# Mutating a minibinder against a Paenibacillus DUF309 protein

The target is a DUF309 domain-containing protein from Paenibacillus.

Target sequence: MRSAYPEAYVRFLAHYQGDRDFFECHELLEEYWKEHPDSPYRDAWVGLIQAAVGMYHYRRGNTAGAVKSFEGSLRRSSPERLGALGIDAELWLERLTETLRAARAGEPYKDVDLPVADAALEAEARAACEALGAKWGDPSRMEDPELLHRHARRDRSGVIEARRQAYEARRAGR

Starting binder: NEQEKQFEAELPLIVEELKDHGYSDETIQRVADVIIKVFKIFGMPTPLEVYEALIEAGFSQKEISTIVMEVLPDLLN

The predicted pose of the binder on its target:
């Protein structure tokens, strides 16, 4: 089945608007961004990732990280490119600008929806959201430590050990 | 804490990978300093956080793409 939009982007929207798993938003779209260095939407991908990462940091209480992420998102967000990606660009940029102001002011986190303007894109993202078992537009589960601190709780010991073993093997004459 | 221990374990491996790719000691130190700064602001760095911080530190886009996408892809994921 073929979509006008990358699957990673549709799944990004499903997580952003559904289960509010902003770290997974980042994982999905960052992998796509790395695999497509010549995409005409390269800066737009960065801007969307930074918005999700900004929400992640804001929600977990890292206001400095949130502010820096939202500043980056605004620098990378072109209305033309956002519109081509099926987003209501004017409304999104207005929301993102207000979110940055709120974060700088030390105001409490609140969920900020990404306004999808293309009905076909919204239908795809809602279907992906339903497939996750999530409900489109649900609020963040603010008491879920796995959701709030996903990257901090992720076990990297296997990656570290594998890299260390490869390094030691190179030094030991392999 | 656990994140700090993991970061302390990963940073020397990043330095060695950069050495294996032929970067000068000066460049490696600059990259390491950026990664440490990213950790202080965001916690465990992501590829994109490092990418943006390297831009701020004055690396060229080509250098940054090589470092983040080719040299360090597994360590930052």

All structures here, and all judgments that a mutation strengthens, weakens or maintains binding, are computed rather than measured.

## A9E/D20Y/L48Y

Binder A9 grazes target I160, D20 forms a salt bridge with target R170, and L48 rests against target W33, V46 and I49. What does A9E/D20Y/L48Y do?

Predicted affinity decreases, so the starting binder remains the current lead. E9 packs against I160, but Y48 gives up W33 and V46, touching target I49 and Q50. Y20 lies against R170, which loses its salt bridges to binder positions 17 and 20. Either tyrosine could be responsible.

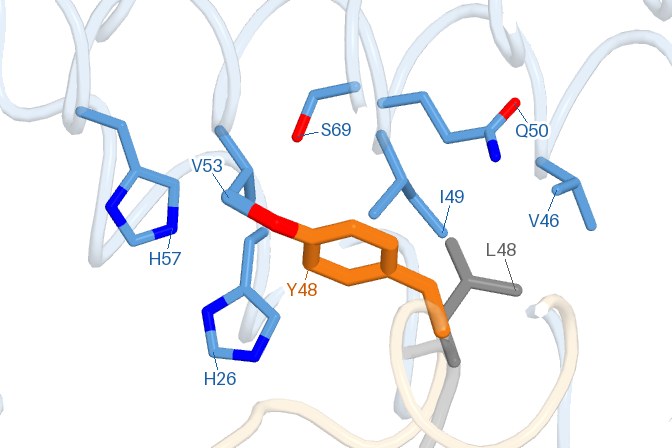
L48Y, with the old side chain gray, the new one orange and target residues, including V46, I49 and Q50, blue. Dashes in these pictures mark polar contacts in a single prediction; the text counts only contacts that most of the models share.

## E16L/L48V/S65D

Binder E16 hydrogen-bonds to target Y167, L48 sits against target W33, V46 and I49, and S65 has no steady partner. How does E16L/L48V/S65D compare?

It scores above the starting binder and becomes the current lead. L16 still packs against Y167, V48 fits among target E30, W33, I49 and Q50, and D65 forms a salt bridge with target R42. The compact valine and the new charge pair may both help.

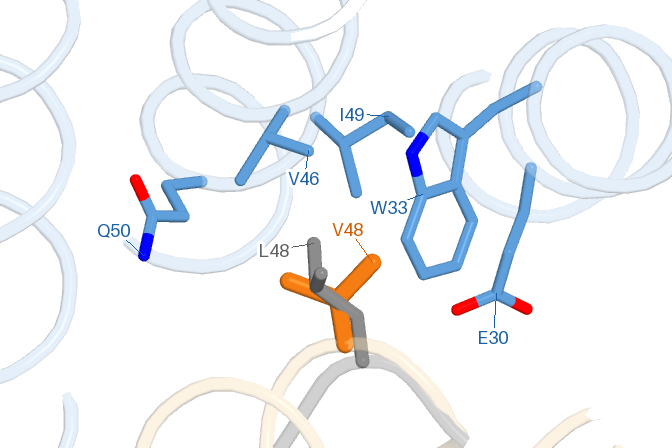
L48V among target E30, W33, V46, I49 and Q50.

## L13M/Y51H/E52Y

Binder L13 touches target I160, R163 and R164. On helix 3, Y51 meets target W33 and E52 pairs with target R75 and R76. What follows from L13M/Y51H/E52Y?

The result is a predicted loss. M13 trades I160 for target Y167, and H51 keeps W33. Y52 leans on target V46 and R76 but cannot form salt bridges, a likely cost beside these arginines.

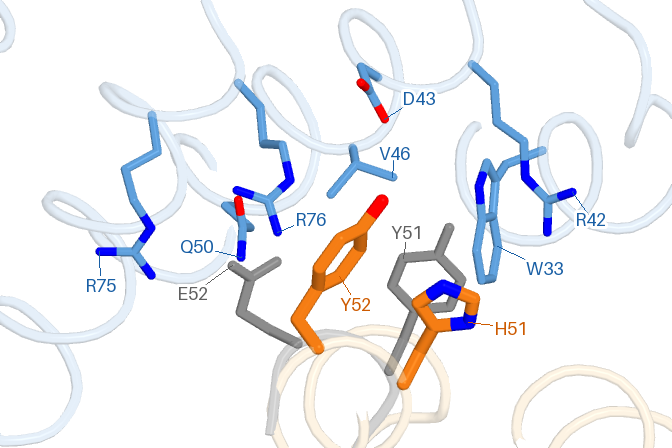
E52Y and Y51H near target W33, V46, R75 and R76.

## E2R/I64A

Neither E2 on binder helix 1 nor I64 on helix 4 steadily touches the target. Does E2R/I64A matter?

Predicted affinity increases, making this the current lead. R2 hydrogen-bonds to the backbone of target R153, and binder Q6 to that of target R156, perhaps securing the start of helix 1. A64 has no steady partner, so contacts cannot explain any part it plays.

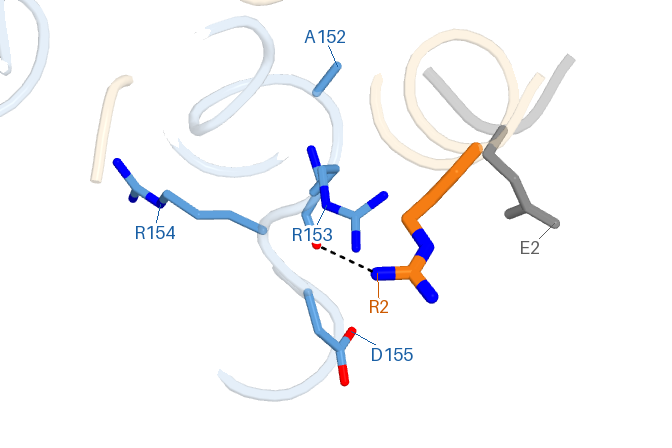
E2R beside target A152, R153, R154 and D155.

## E10Y/V48A

Binder E10 forms salt bridges with target R156 and R163, while V48 nestles among target E30, W33, I49 and Q50. What happens with E10Y/V48A?

The variant scores far below the current lead. Y10 touches target I160 but loses both bridges, and A48 retains only a backbone hydrogen bond to E30. Alanine is probably too small for this site, and the missing charge may add to the cost.

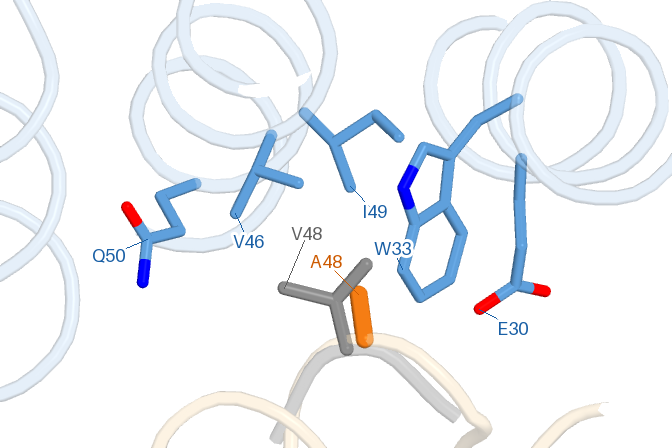
V48A among target E30, W33, I49 and Q50.

## M44L/D65G/V68I

Binder loop residue M44 brushes target H151 and R156, D65 pairs with target R42, and V68 just reaches target W33. How does M44L/D65G/V68I fare?

Predicted affinity decreases. L44 and I68 settle more fully against H151 and W33, respectively, but G65 loses R42. Glycine's flexibility may also destabilize binder helix 4.

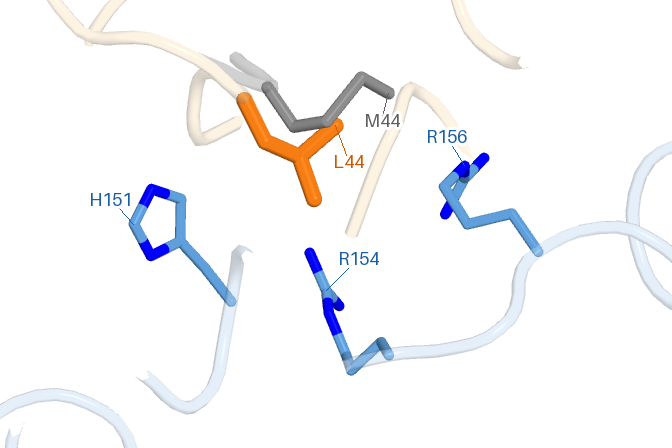
M44L near target H151, R154 and R156.

## A9S/D65R/L76M

Binder A9 touches target I160, D65 pairs with target R42, and L76 has no lasting contact. What is the effect of A9S/D65R/L76M?

Predicted affinity is about unchanged, and the current lead stays. S9 keeps I160, while M76 grazes target R156. R65 leaves R42 to touch target P37 and hydrogen-bond to the backbone of target K34, suggesting that the salt bridge is replaceable.

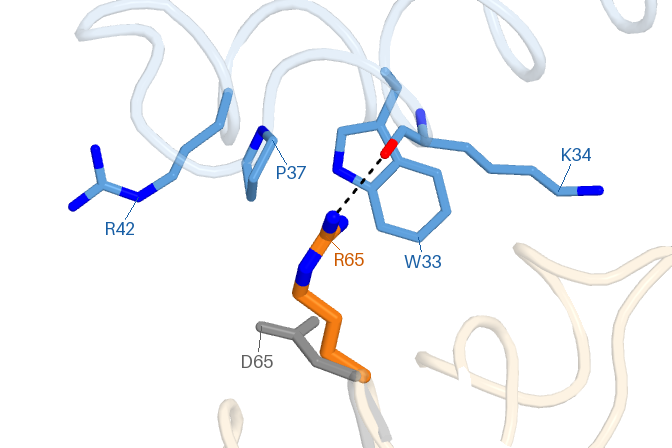
D65R near target K34, P37 and R42.

## L13E/V48L

Binder L13 lies against target I160, R163 and R164, and V48 against target E30, W33, I49 and Q50. Where does L13E/V48L land?

It brings a large predicted loss. E13 keeps only R164, without a salt bridge, so this position seems to need hydrophobic packing despite the nearby arginines. L48 reaches target V46 but stops packing against E30 and Q50, which may contribute.

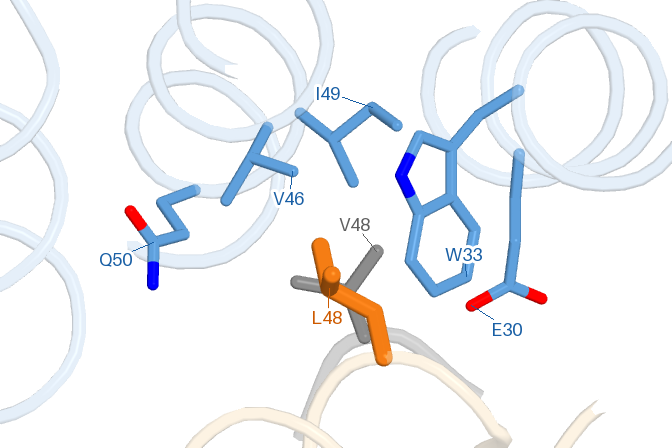
V48L among target E30, W33, V46, I49 and Q50.

## F42Y/V48L/E52Y

F42, on binder helix 2, rests against target H57, G65 and K68. V48 touches target W33, among others, and E52 pairs with target R76. What does F42Y/V48L/E52Y change?

Predicted affinity decreases sharply. L48 loses W33 and Y52 loses the salt bridge, both plausible causes. Y42 preserves phenylalanine's contacts, which therefore reveal nothing about any cost of its hydroxyl.

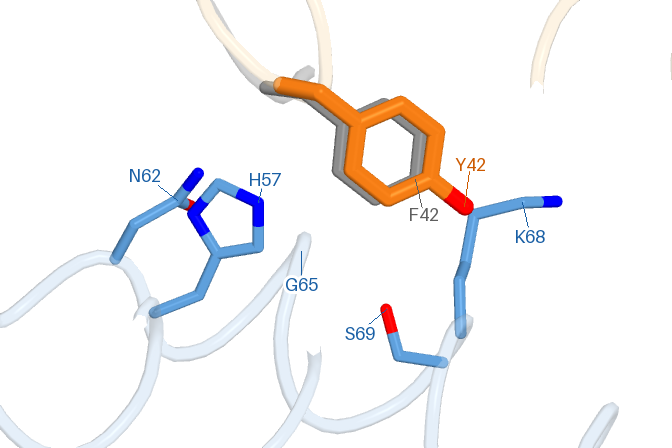
F42Y beside target H57, G65 and K68.

## P47K/M69F/N77E

Binder P47 touches target E30, M69 meets target W33 and K34, and the backbone of terminal N77 hydrogen-bonds to target R154 and R156. How does P47K/M69F/N77E perform?

A predicted gain makes it the current lead. E77 forms salt bridges with both arginines, touches target F23 and hydrogen-bonds through its backbone to target H26, perhaps outweighing repulsion from target E27. K47 and F69 keep the old partners, though an aromatic ring may suit W33 better.

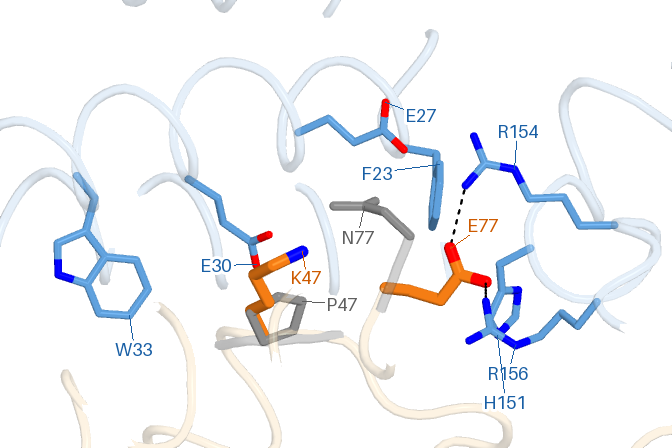
N77E and P47K near target F23, E27, E30, R154 and R156.

## Q3K/P12E/E49N

Binder Q3 touches target A152, P12 has no steady partner, and E49 hydrogen-bonds to target H57. What comes of Q3K/P12E/E49N?

It scores about level with the current lead and is not kept. K3 adds a hydrogen bond to the backbone of target H151, and E12 pairs with target R164, but N49 loses H57. These changes may cancel out.

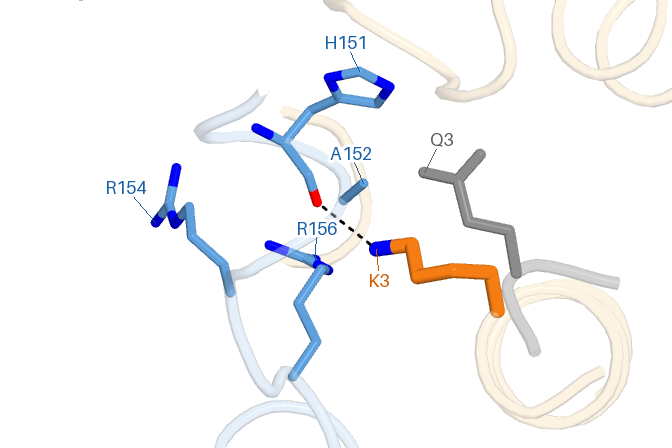
Q3K beside target H151, A152, R154 and R156.

## I41V/K47I/E52R

The backbone of binder I41 hydrogen-bonds to target N62, K47 touches target E30, and E52 pairs with target R76. How does the interface respond to I41V/K47I/E52R?

The predicted loss is large. V41 keeps its bond and I47 adds contact with target W33, but R52 places a positive charge beside target R75 and R76. Repulsion is a likely cause, and the salt bridges from binder E56 to target K68 and binder E77 to target R154 also disappear.

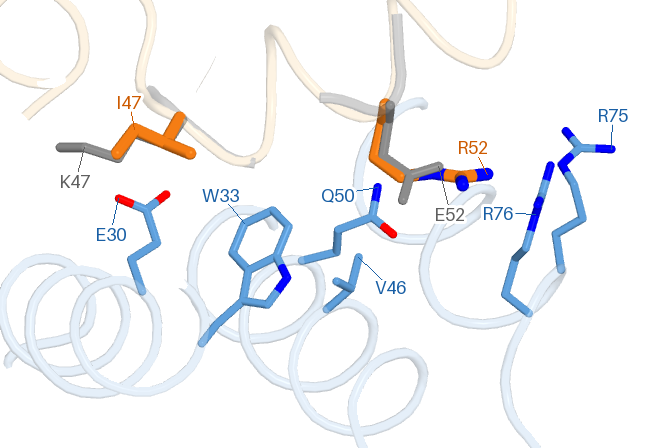
E52R and K47I near target E30, W33, R75 and R76.

## Q6N/V48I/E52N

Binder Q6 hydrogen-bonds to the backbone of target R156, V48 touches target W33, I49 and Q50, and E52 pairs with target R76. What does Q6N/V48I/E52N yield?

It scores far below the current lead. The shorter N6 loses its hydrogen bond, I48 trades Q50 for target V46, and N52 holds R76 with only a hydrogen bond. Chemically similar replacements can apparently miss the reach, shape or charge that a site needs.

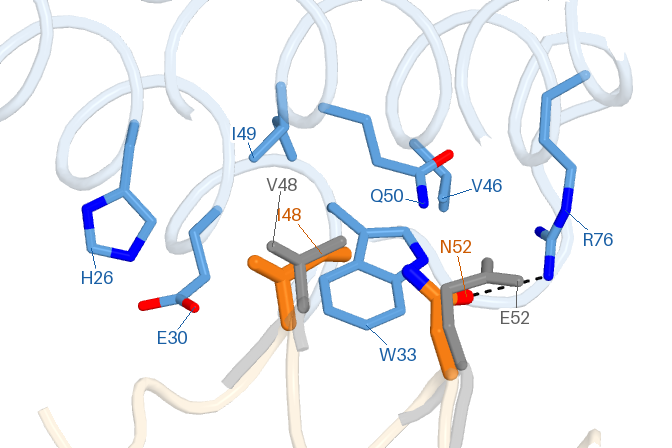
V48I and E52N near target W33, V46, Q50 and R76.

## F42K/F69L/L75V

Binder F42 lies against target H57, G65 and K68, F69 against target W33 and K34, and L75 against target R163. What happens with F42K/F69L/L75V?

Predicted affinity decreases steeply. The variant cannot be placed reliably on the target, so its contacts are unknown. One possibility is that lysine fits poorly beside K68 while the two smaller side chains weaken packing.

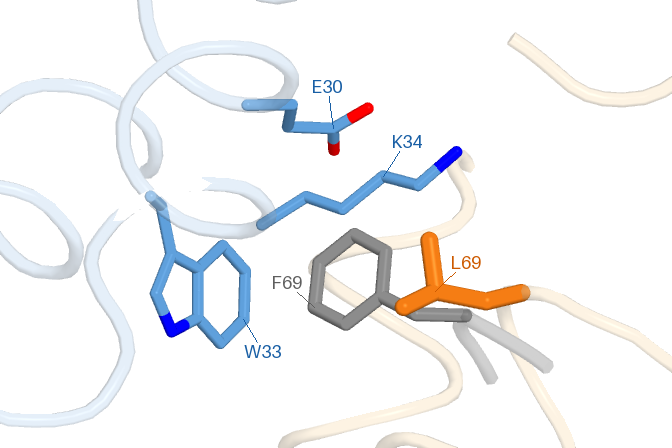
F69L overlaid on the earlier design's pose, with target E30, W33 and K34.

## Q6R/A9V/Q61D

Binder Q6 bonds to the backbone of target R156, A9 touches target I160, and Q61 rests against target R42. How does Q6R/A9V/Q61D compare?

It scores below the current lead. R6 bonds to the backbone of target H151 but sits near the positive R156. V9 only skims I160, and D61 loses R42 despite its complementary charge. Repulsion and poorer packing may both contribute.

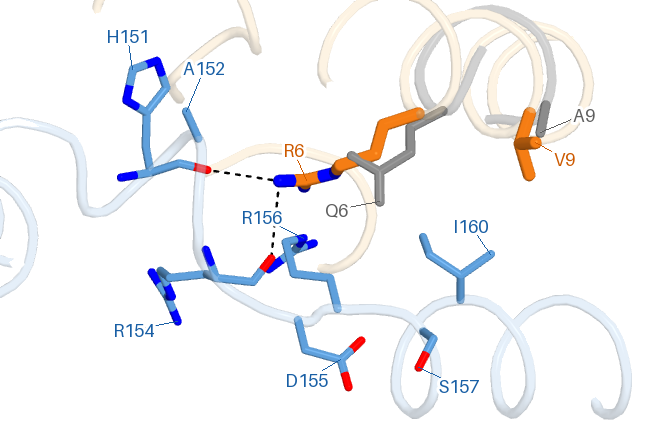
Q6R and A9V near target H151, R156 and I160.

## D65E/F69Y/D74E

Along binder helix 4, D65 pairs with target R42, F69 meets target W33 and K34, and D74 pairs with target R163. What does D65E/F69Y/D74E do?

A large predicted loss follows. E65 keeps its salt bridge and Y69 adds a hydrogen bond to target E30, but E74 merely touches R163. Binder V48 also loses W33, and binder Y51 and Q61 lose R42, suggesting that the larger side chains disturb the surrounding fit.

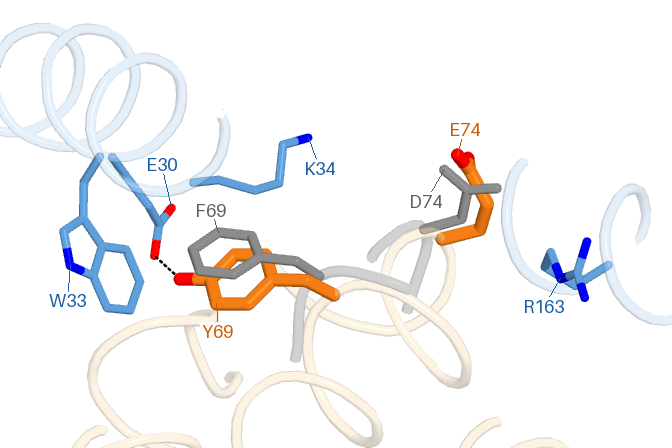
F69Y and D74E near target E30, W33, K34 and R163.

## E2R/E16L/P47K/L48V/I64A/S65D/M69F/N77E

The best design carries these mutations and scores far above the starting binder, with a confidently predicted interface.

Final binder: NRQEKQFEAELPLIVLELKDHGYSDETIQRVADVIIKVFKIFGMPTKVEVYEALIEAGFSQKEADTIVFEVLPDLLE

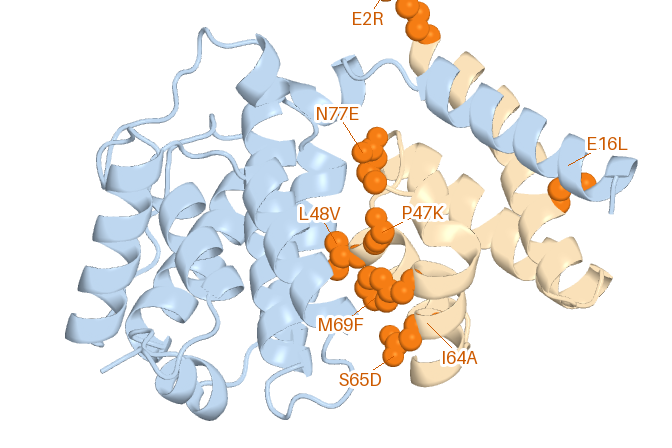
The final complex, with the target pale blue, the binder pale orange and side chains that differ from the start as orange spheres.

## What this target wants from a binder

No mutation is tested alone, so each preference is an inference.

The predictions favor a closely fitted hydrophobic center. Binder position 48 appears best served by valine against target W33, I49 and Q50, with aromatic Y51 and F69 also meeting W33. They favor keeping binder F42 against target H57, G65 and K68, and leucines at 13 and 16 along the target helix bearing I160, R164 and Y167.

Around this center, they favor acidic side chains facing the target's arginines: binder E10 with target R156, E17 and D20 with target R170, E52 with target R76, D74 with target R163, and E77 with target R154 and R156. Binder position 65 seems more tolerant of charge, and arginine at position 2 may help.

The predictions argue against removing the binder's negative charge at 10 or 52, placing arginine at 6 or 52, introducing charge at 13 or 42, resizing V48, or putting glycine at 65.